# Design review: a minibinder against a SixA phosphatase family protein

The binder covered a patch of a SixA phosphatase family protein from uncultured Agrobacterium sp., formed mainly by helices and neighbouring loops. This surface offered nonpolar side chains, several charged groups and exposed backbone. All structures and binding outcomes here were predicted by computation, and none came from an assay.

Target sequence: MSASQQQTFRLYLLRHAQAGWADPGGRDFDRRLTEAGQSEAAFVASAAMNNGYRPDVVFSSAAIRCRETTKILLQAFEGAPAAFYLDDMYNAQPGTYLRHAFEKQGTSSVMLVGHNPTIEAVAKALLGRDVMEASIPHGFPTAGLAVLQCSLPTKSEVQAWRLIDFLTP

Starting binder sequence: NDDDEGVVVLEATVSNEIEDDDVVIIARRDGRDYIVDFRVVKEPDELRRVRLTRDGVEALRADAKSQPNPKIHHLSPV

Predicted starting complex, target first:
């Protein structure tokens, strides 16, 4: 592969927007976005669209608040990407997110929509402590979207991850 | 802890049934970080290769150990 055709890979890390309390007798899994959460998601979605931060595919926790955040985000893009809602991203450890991010072949970008503290731990697992402290010192707010990028190797060389942007509501 | 050579071996939890669509994960130390390959068994020339911190490699190791019906997701490099 020539230098002019070297590819990049992007990882979009999105924490679900603000959610309310569970209904009486309801499960945490079923908590829905608040009105403020819906506005947060819409604001970040618009900013993502304006910057061209469109993923090839979305893997989201199946928790309702993640589904609702994802739906609002995808409404901002023409030809919305495929979204998969995964039970194992609810109450997951960071390794589950990393596996979903990198296991599938043939994409140039992936978005993960998930929960703290797991989504922050994923960002740290890629960027390292120093970059996290310098660039995301207060962690992810609800609806926070980190845009991470690396260059795909032609052979044995693999570039460090860079934080391209961090969109907050 | 890592061995003296700085190679981190991700142990695979192995069933005797490796599916062609399974993904094998191999990590090699590169300075403070690790180069991690995600390789599809049935398509050995297709892989995703990324750089992860030690925390990322340990997170992948923990994920493999916690799966209720694990398939091979890791092989140890030599």
């Amino acid at each position: 592969m020539s230098a002019s055709q070297q590819q990049t890979f992007r990882l979009y890390l999105l924490r679900h927007a603000q959610a309310g309390w569970a209904d009486p007798g309801g499960r945490d899994f079923d908590r829905r976005l608040t009105e403020a959460g819906q506005s947060e998601a819409a604001f970040v979605a618009s900013a993502a669209m304006n910057n061209g931060y469109r993923p090839d595919v979305v893997f989201s926790s199946a928790a309702i608040r993640c589904r609702e955040t994802t739906k609002i985000l995808l409404q901002a893009f023409e030809g919305a990407p495929a979204a998969f809602y995964l039970d194992d991203m609810y109450n997951a450890q960071p390794g589950t997110y990393l596996r979903h991010a990198f296991e599938k072949q043939g994409t140039s970008s992936v978005m993960l929509v998930g929960h703290n503290p797991t989504i922050e731990a994923v960002a740290k697992a890629l960027l390292g402590r120093d970059v996290m402290e310098a660039s995301i010192p207060h962690g992810f707010p609800t609806a926070g979207l980190a845009v991470l990028q690396c260059s795909l190797p032609t052979k044995s060389e693999v570039q460090a991850w860079r934080l391209i942007d961090f969109l907050t509501p | 802890n890592d061995d003296d050579e700085g190679v981190v071996v991700l142990e695979a939890t192995v069933s005797n049934e490796i599916e062609d669509d399974d993904v094998v994960i191999i990590a090699r130390r590169d300075g403070r970080d690790y180069i991690v390959d995600f390789r599809v068994v049935k398509e050995p020339d297709e892989l995703r290769r990324v750089r992860l911190t030690r925390d990322g490699v340990e997170a992948l190791r923990a994920d493999a150990k916690s799966q209720p019906n694990p398939k091979i997701h890791h092989l140890s490099p030599v």

The 78-residue binder met the target chiefly through its third and fourth strands and first helix. Each mutant was compared with the reference, meaning the best design up to that point.

## 1. L52->V and L60->H

By the model, L52->V in the fourth strand with L60->H in the first helix made binding far less likely. The original L52 had rested against target L126, and L60 against target L98 and R99. The mutant had no reliable pose. Lost nonpolar packing was a plausible cause, but the mutations' effects could not be separated.

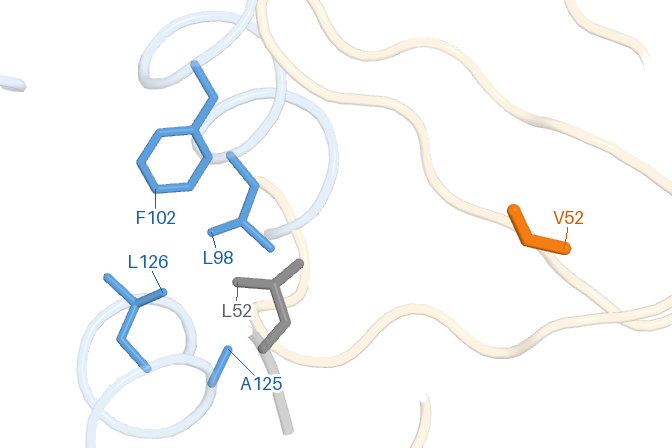
L52->V overlaid on the earlier pose near target L98, F102, A125 and L126, with the old side chain gray, the new one orange and target residues blue. The close-ups each come from a single predicted structure, whose polar contacts are dashed; the description keeps to bonds found in a majority of the models.

## 2. L47->V

The loop mutation L47->V made the design more likely to bind, by the model, and was carried into the new reference. Both leucine and valine only grazed target Q105, so the contacts did not explain the gain.

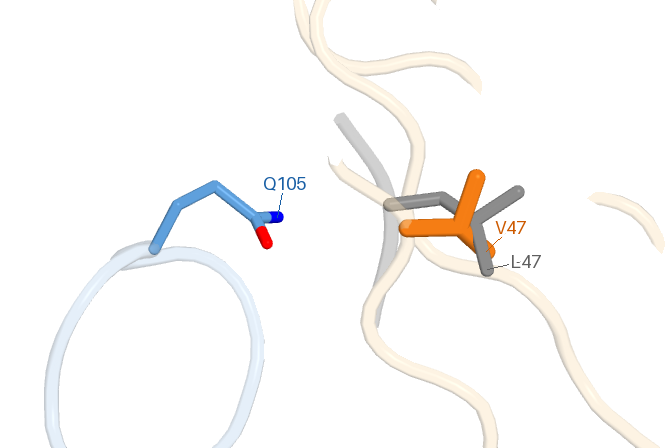
L47->V beside target Q105.

## 3. R51->E and L60->N

With R51->E in the fourth strand and L60->N in the helix, the model rated binding far less likely. Binder R51 had hydrogen-bonded to the backbone of target V158 and, through its own backbone, to target W161. No dependable pose remained. The charge reversal, the polar asparagine facing target L98, or both could have been responsible.

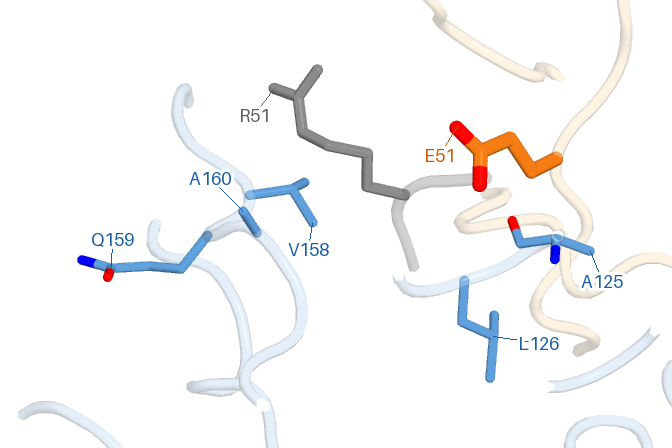
R51->E overlaid on the earlier pose near target V158, Q159 and A160.

## 4. L52->F

L52->F left the modelled likelihood of binding about the same and was not kept. The phenylalanine retained leucine's contact with target L126 and also reached target L98 and F102. This nonpolar patch apparently had room for a ring, although the added packing brought no clear benefit.

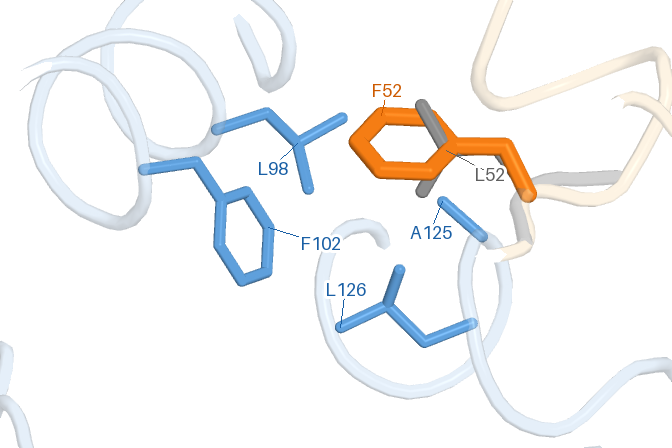
L52->F among target L98, F102, A125 and L126.

## 5. V50->M

The fourth-strand mutant V50->M was about as likely to bind as the reference, by the model, so valine stayed. Methionine preserved the packing against target F102 and W161 and extended to target F9 and L152, while binder R48 gained contact with target Q105. The flexible chain seemed to fit without improving on valine.

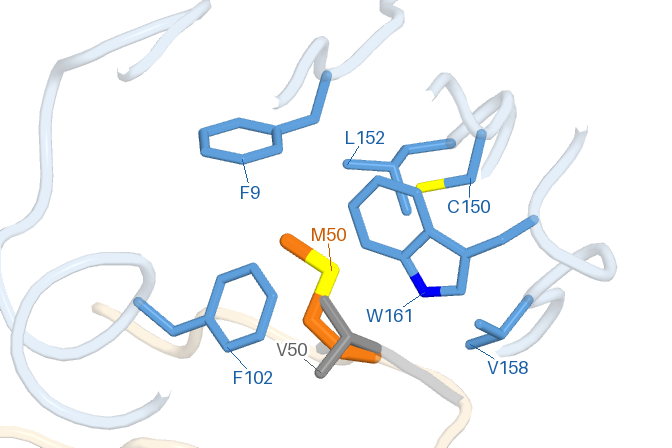
V50->M near target F9, F102, L152 and W161.

## 6. V50->L

V50->L made binding less likely, by the model. Leucine touched target F102 and W161 just as valine had, so the contacts alone gave no explanation. Since the longer methionine was tolerated, leucine's branching pattern was a likelier problem than its size.

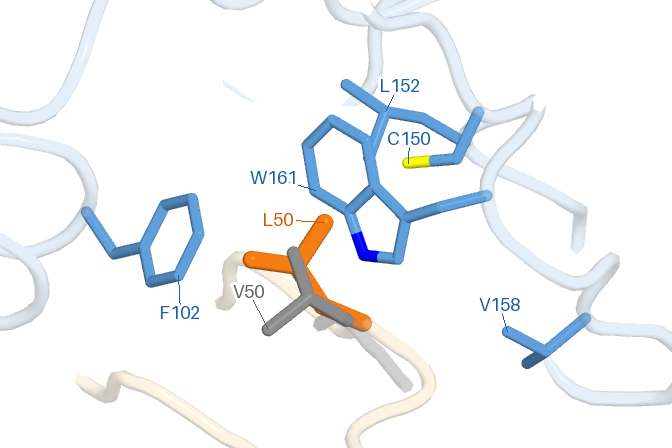
V50->L near target F102, L152 and W161.

## 7. V47->I

After the loop mutation V47->I, the model found binding about equally likely, and the reference stood. Isoleucine, like valine, merely brushed target Q105. The backbone of binder R48 gained a hydrogen bond to that residue, with no evident advantage.

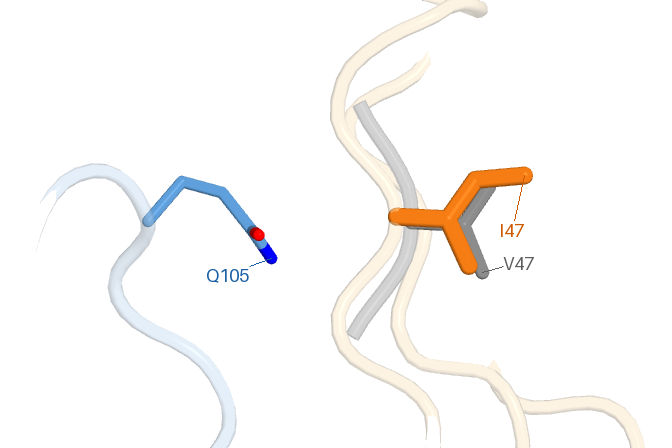
V47->I beside target Q105.

## 8. R48->L and Q67->E

Pairing R48->L in the fourth strand with Q67->E in a loop left the design far less likely to bind, by the model. Binder R48 had lain against target F9 and F102 and hydrogen-bonded to the backbone of target T107, whereas binder Q67 had scarcely reached target R99. The mutant could not be placed reliably. Leucine's side chain cannot form hydrogen bonds, which made it the stronger suspect, though it was not tested alone.

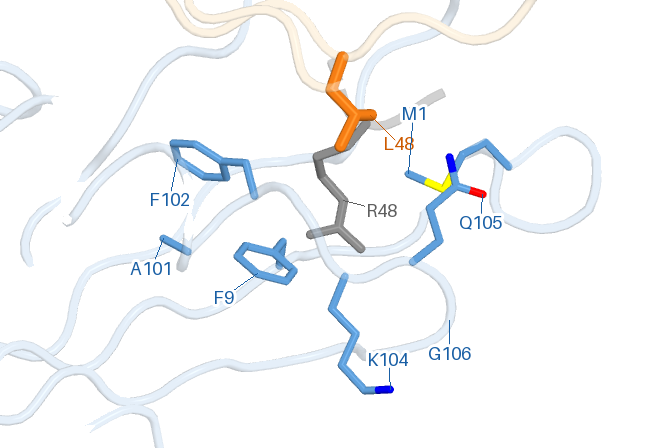
R48->L near target F9, F102, K104 and Q105.

## 9. E46->I and D63->R

The model judged the mutant with E46->I in a loop and D63->R in the helix far less likely to bind. Binder E46 had only skimmed target Q105, but D63 had touched target G95, hydrogen-bonded to target T96 and formed a salt bridge with target R99. No trustworthy pose emerged. Replacing that attraction with like charges probably hurt, although E46->I may have contributed.

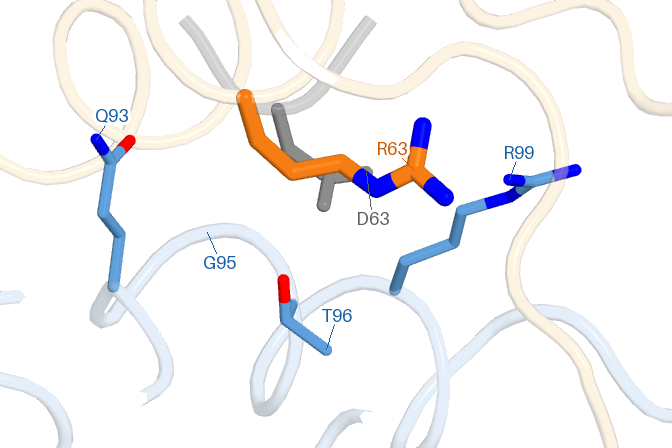
D63->R near target G95, T96 and R99.

## 10. T53->N

T53->N, in the loop after the fourth strand, made binding far less likely in the model. Threonine had sat against target A125 and hydrogen-bonded to its backbone through both main chain and side chain. Asparagine, though also polar, gave no reliable pose, suggesting that threonine's shape and hydroxyl placement mattered.

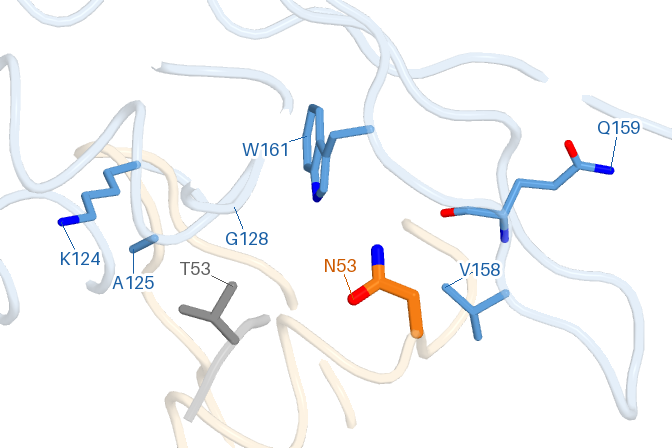
T53->N overlaid on the earlier pose near target K124, A125 and G128.

## 11. G56->L and D63->P

Together, the helix mutations G56->L and D63->P left the design far less likely to bind, by the model. Binder G56 had lightly touched target L98 and A125, and D63 had paired with target R99. The mutant's placement was uncertain. Leucine may have crowded the interface, while proline removed the acidic group and may have distorted the helix.

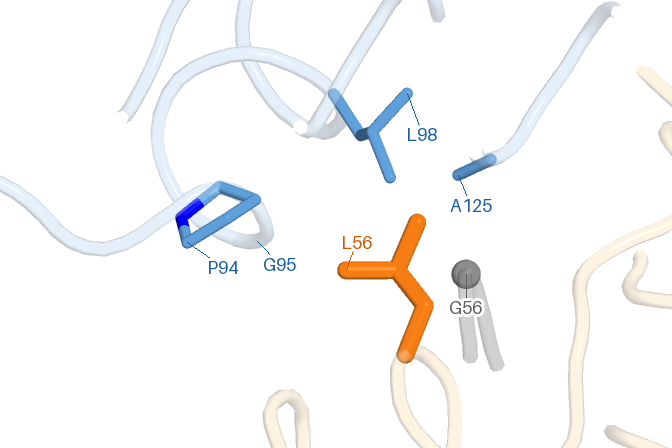
G56->L near target P94, G95, L98 and A125.

## 12. R48->F and A59->V

Binding became far less likely, by the model, with R48->F in the fourth strand and A59->V in the helix. Binder R48 had combined packing against target F9 and F102 with a hydrogen bond to target T107, and A59 had rested on target P94. No convincing pose was found. Either the loss of arginine's polar tip or valine's added bulk could have accounted for this.

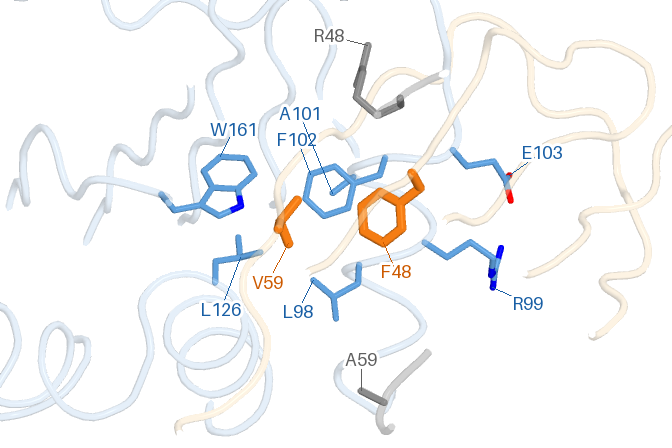
R48->F and A59->V overlaid on the earlier pose near target L98, R99, F102 and W161.

## 13. G56->Y

The helix mutant G56->Y was far less likely to bind, according to the model. Glycine had made only glancing contact with target L98 and A125, and tyrosine yielded no dependable pose. The absence of a side chain probably let the helix approach closely, a reading also consistent with mutant 11.

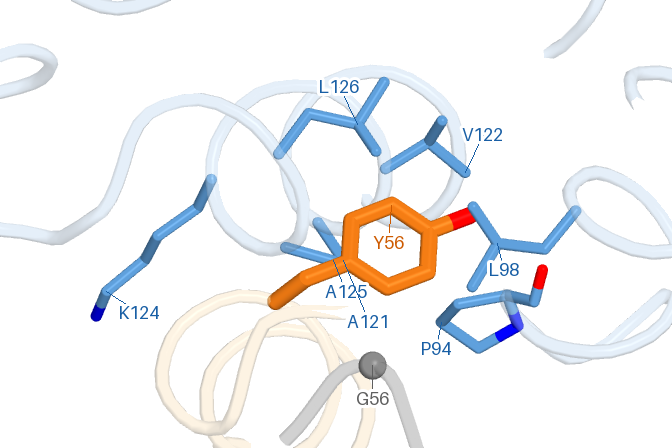
G56->Y overlaid on the earlier pose near target P94, L98 and A125.

## 14. F38->L and L60->Y

Combining F38->L in the third strand with L60->Y in the helix made modelled binding far less likely. Binder F38 had leaned on target F102 and hydrogen-bonded through its backbone to target Q105, while L60 had covered target L98 and R99. The mutant lacked a reliable pose. Lost aromatic packing at 38 and crowding at 60 were both possible causes.

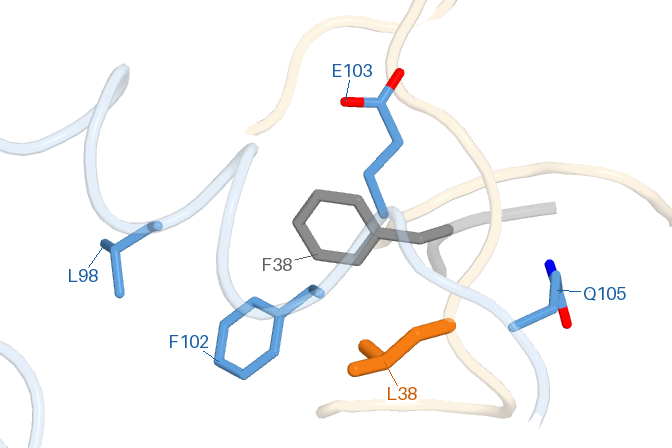
F38->L near target L98, F102, E103 and Q105.

## 15. L60->K

By the model, L60->K alone left the binder far less likely to bind. Leucine's packing against target L98 and R99 gave way to an uncertain pose. Lysine would have put a positive charge beside a nonpolar side chain and an arginine, probably suiting neither. This suggested, without proving, that replacing L60 had also hurt the earlier paired mutants.

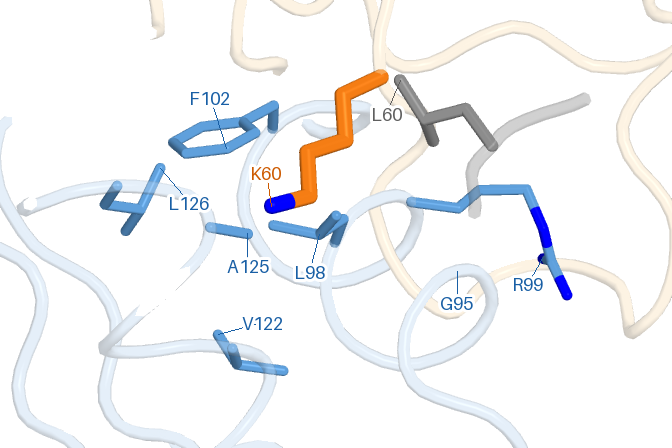
L60->K overlaid on the earlier pose near target L98, R99 and F102.

## 16. I18->S and E43->S

With the loop mutations I18->S and E43->S, the design was more likely to bind, by the model, and became the reference. Neither position held a steady target contact before or after. Elsewhere, binder V14 gained packing against target R99 and binder E46 against target Q105, while binder L60 and D63 lost packing against target R99 and T96, respectively. The benefit may have been indirect and could not be assigned to either serine.

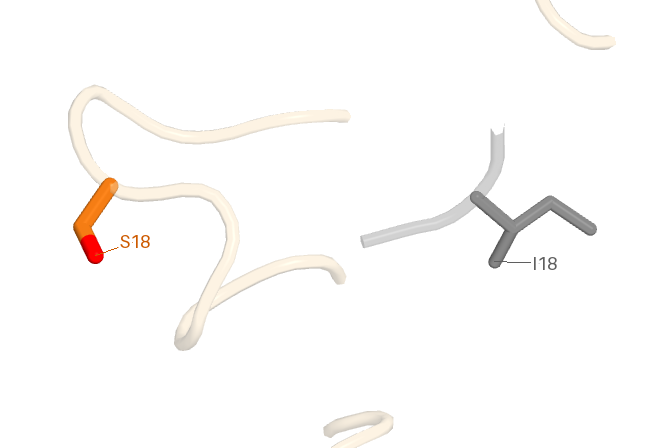
I18->S with the old binder overlaid on the new pose and no target residue near enough to draw.

## 17. V40->Y

V40->Y in the third strand made binding neither clearly more nor less likely in the model, and was not retained. Valine had touched target Q105; tyrosine also reached target E103 and K104 and hydrogen-bonded to the backbone of target F102. Binder S43 and E46 gained hydrogen bonds to target Q105 and G106, respectively. However, binder F38 lost its backbone bond to target Q105, and binder E17 approached the like-charged target D88, so gains and losses may have cancelled.

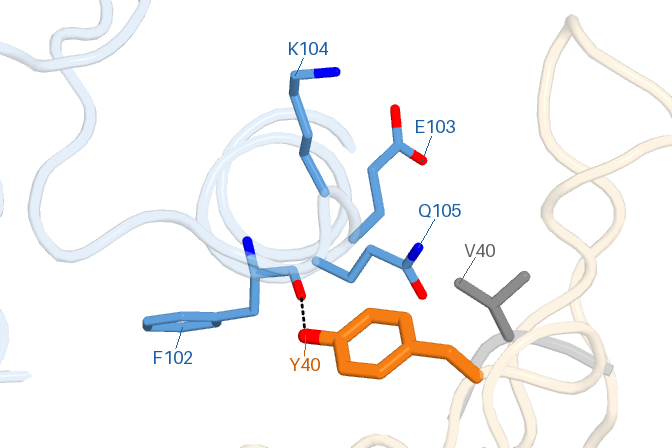
V40->Y beside target F102, E103, K104 and Q105.

## 18. R51->Q and L60->D

R51->Q in the fourth strand with L60->D in the helix gave a mutant far less likely to bind, by the model. Binder R51 had hydrogen-bonded to target V158 and W161 and touched target A160, while L60 had rested on target L98. No reliable pose remained. Aspartate probably suited that nonpolar contact poorly, but the part played by R51->Q was unresolved.

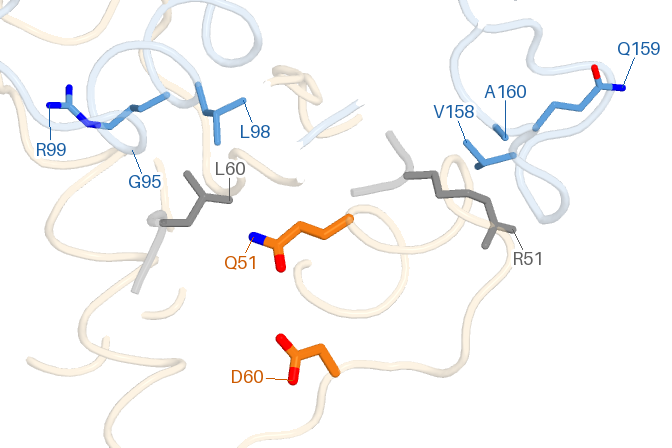
R51->Q and L60->D overlaid on the earlier pose near target L98, R99, V158 and A160.

## The final design

The best design was mutant 16, carrying I18->S, E43->S and L47->V. By the model, it was far more likely to bind than the starting design, and its interface was predicted with confidence.

Final binder sequence: NDDDEGVVVLEATVSNESEDDDVVIIARRDGRDYIVDFRVVKSPDEVRRVRLTRDGVEALRADAKSQPNPKIHHLSPV

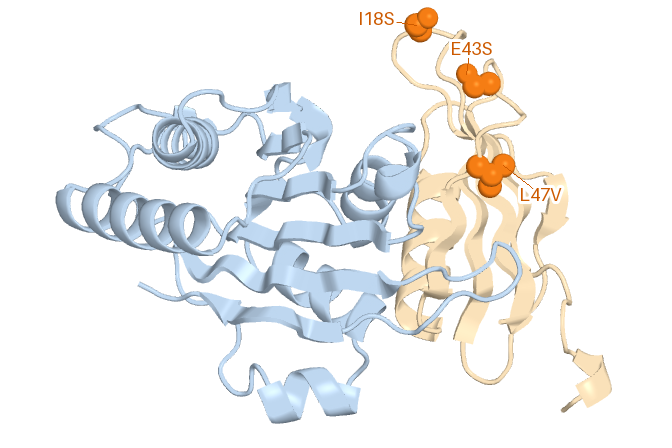
The whole final complex, with the target pale blue, the binder pale orange and side chains that differ from the start as orange spheres.

## What the target wanted from a binder

The predictions favored a close-fitting nonpolar centre bordered by hydrogen bonds. Single mutations gave the clearest support to binder L60 against target L98, T53 on the backbone of target A125, and glycine at binder position 56. Against target F102 and W161, binder position 50 did better with valine or methionine than with leucine.

Paired mutations gave less certain support for keeping an acidic binder D63 opposite target R99, an aromatic F38 on target F102 and a small A59 on target P94. The same held for binder R48 and R51, whose long side chains reached the target backbone at T107 and V158.

The predictions disfavored lysine at binder position 60, bulk at 56 and asparagine at 53. Larger side chains at 40, 50 and 52 could add contacts without making binding more likely. The favored design kept the central interface residues and differed only in loop positions with little or no direct target contact.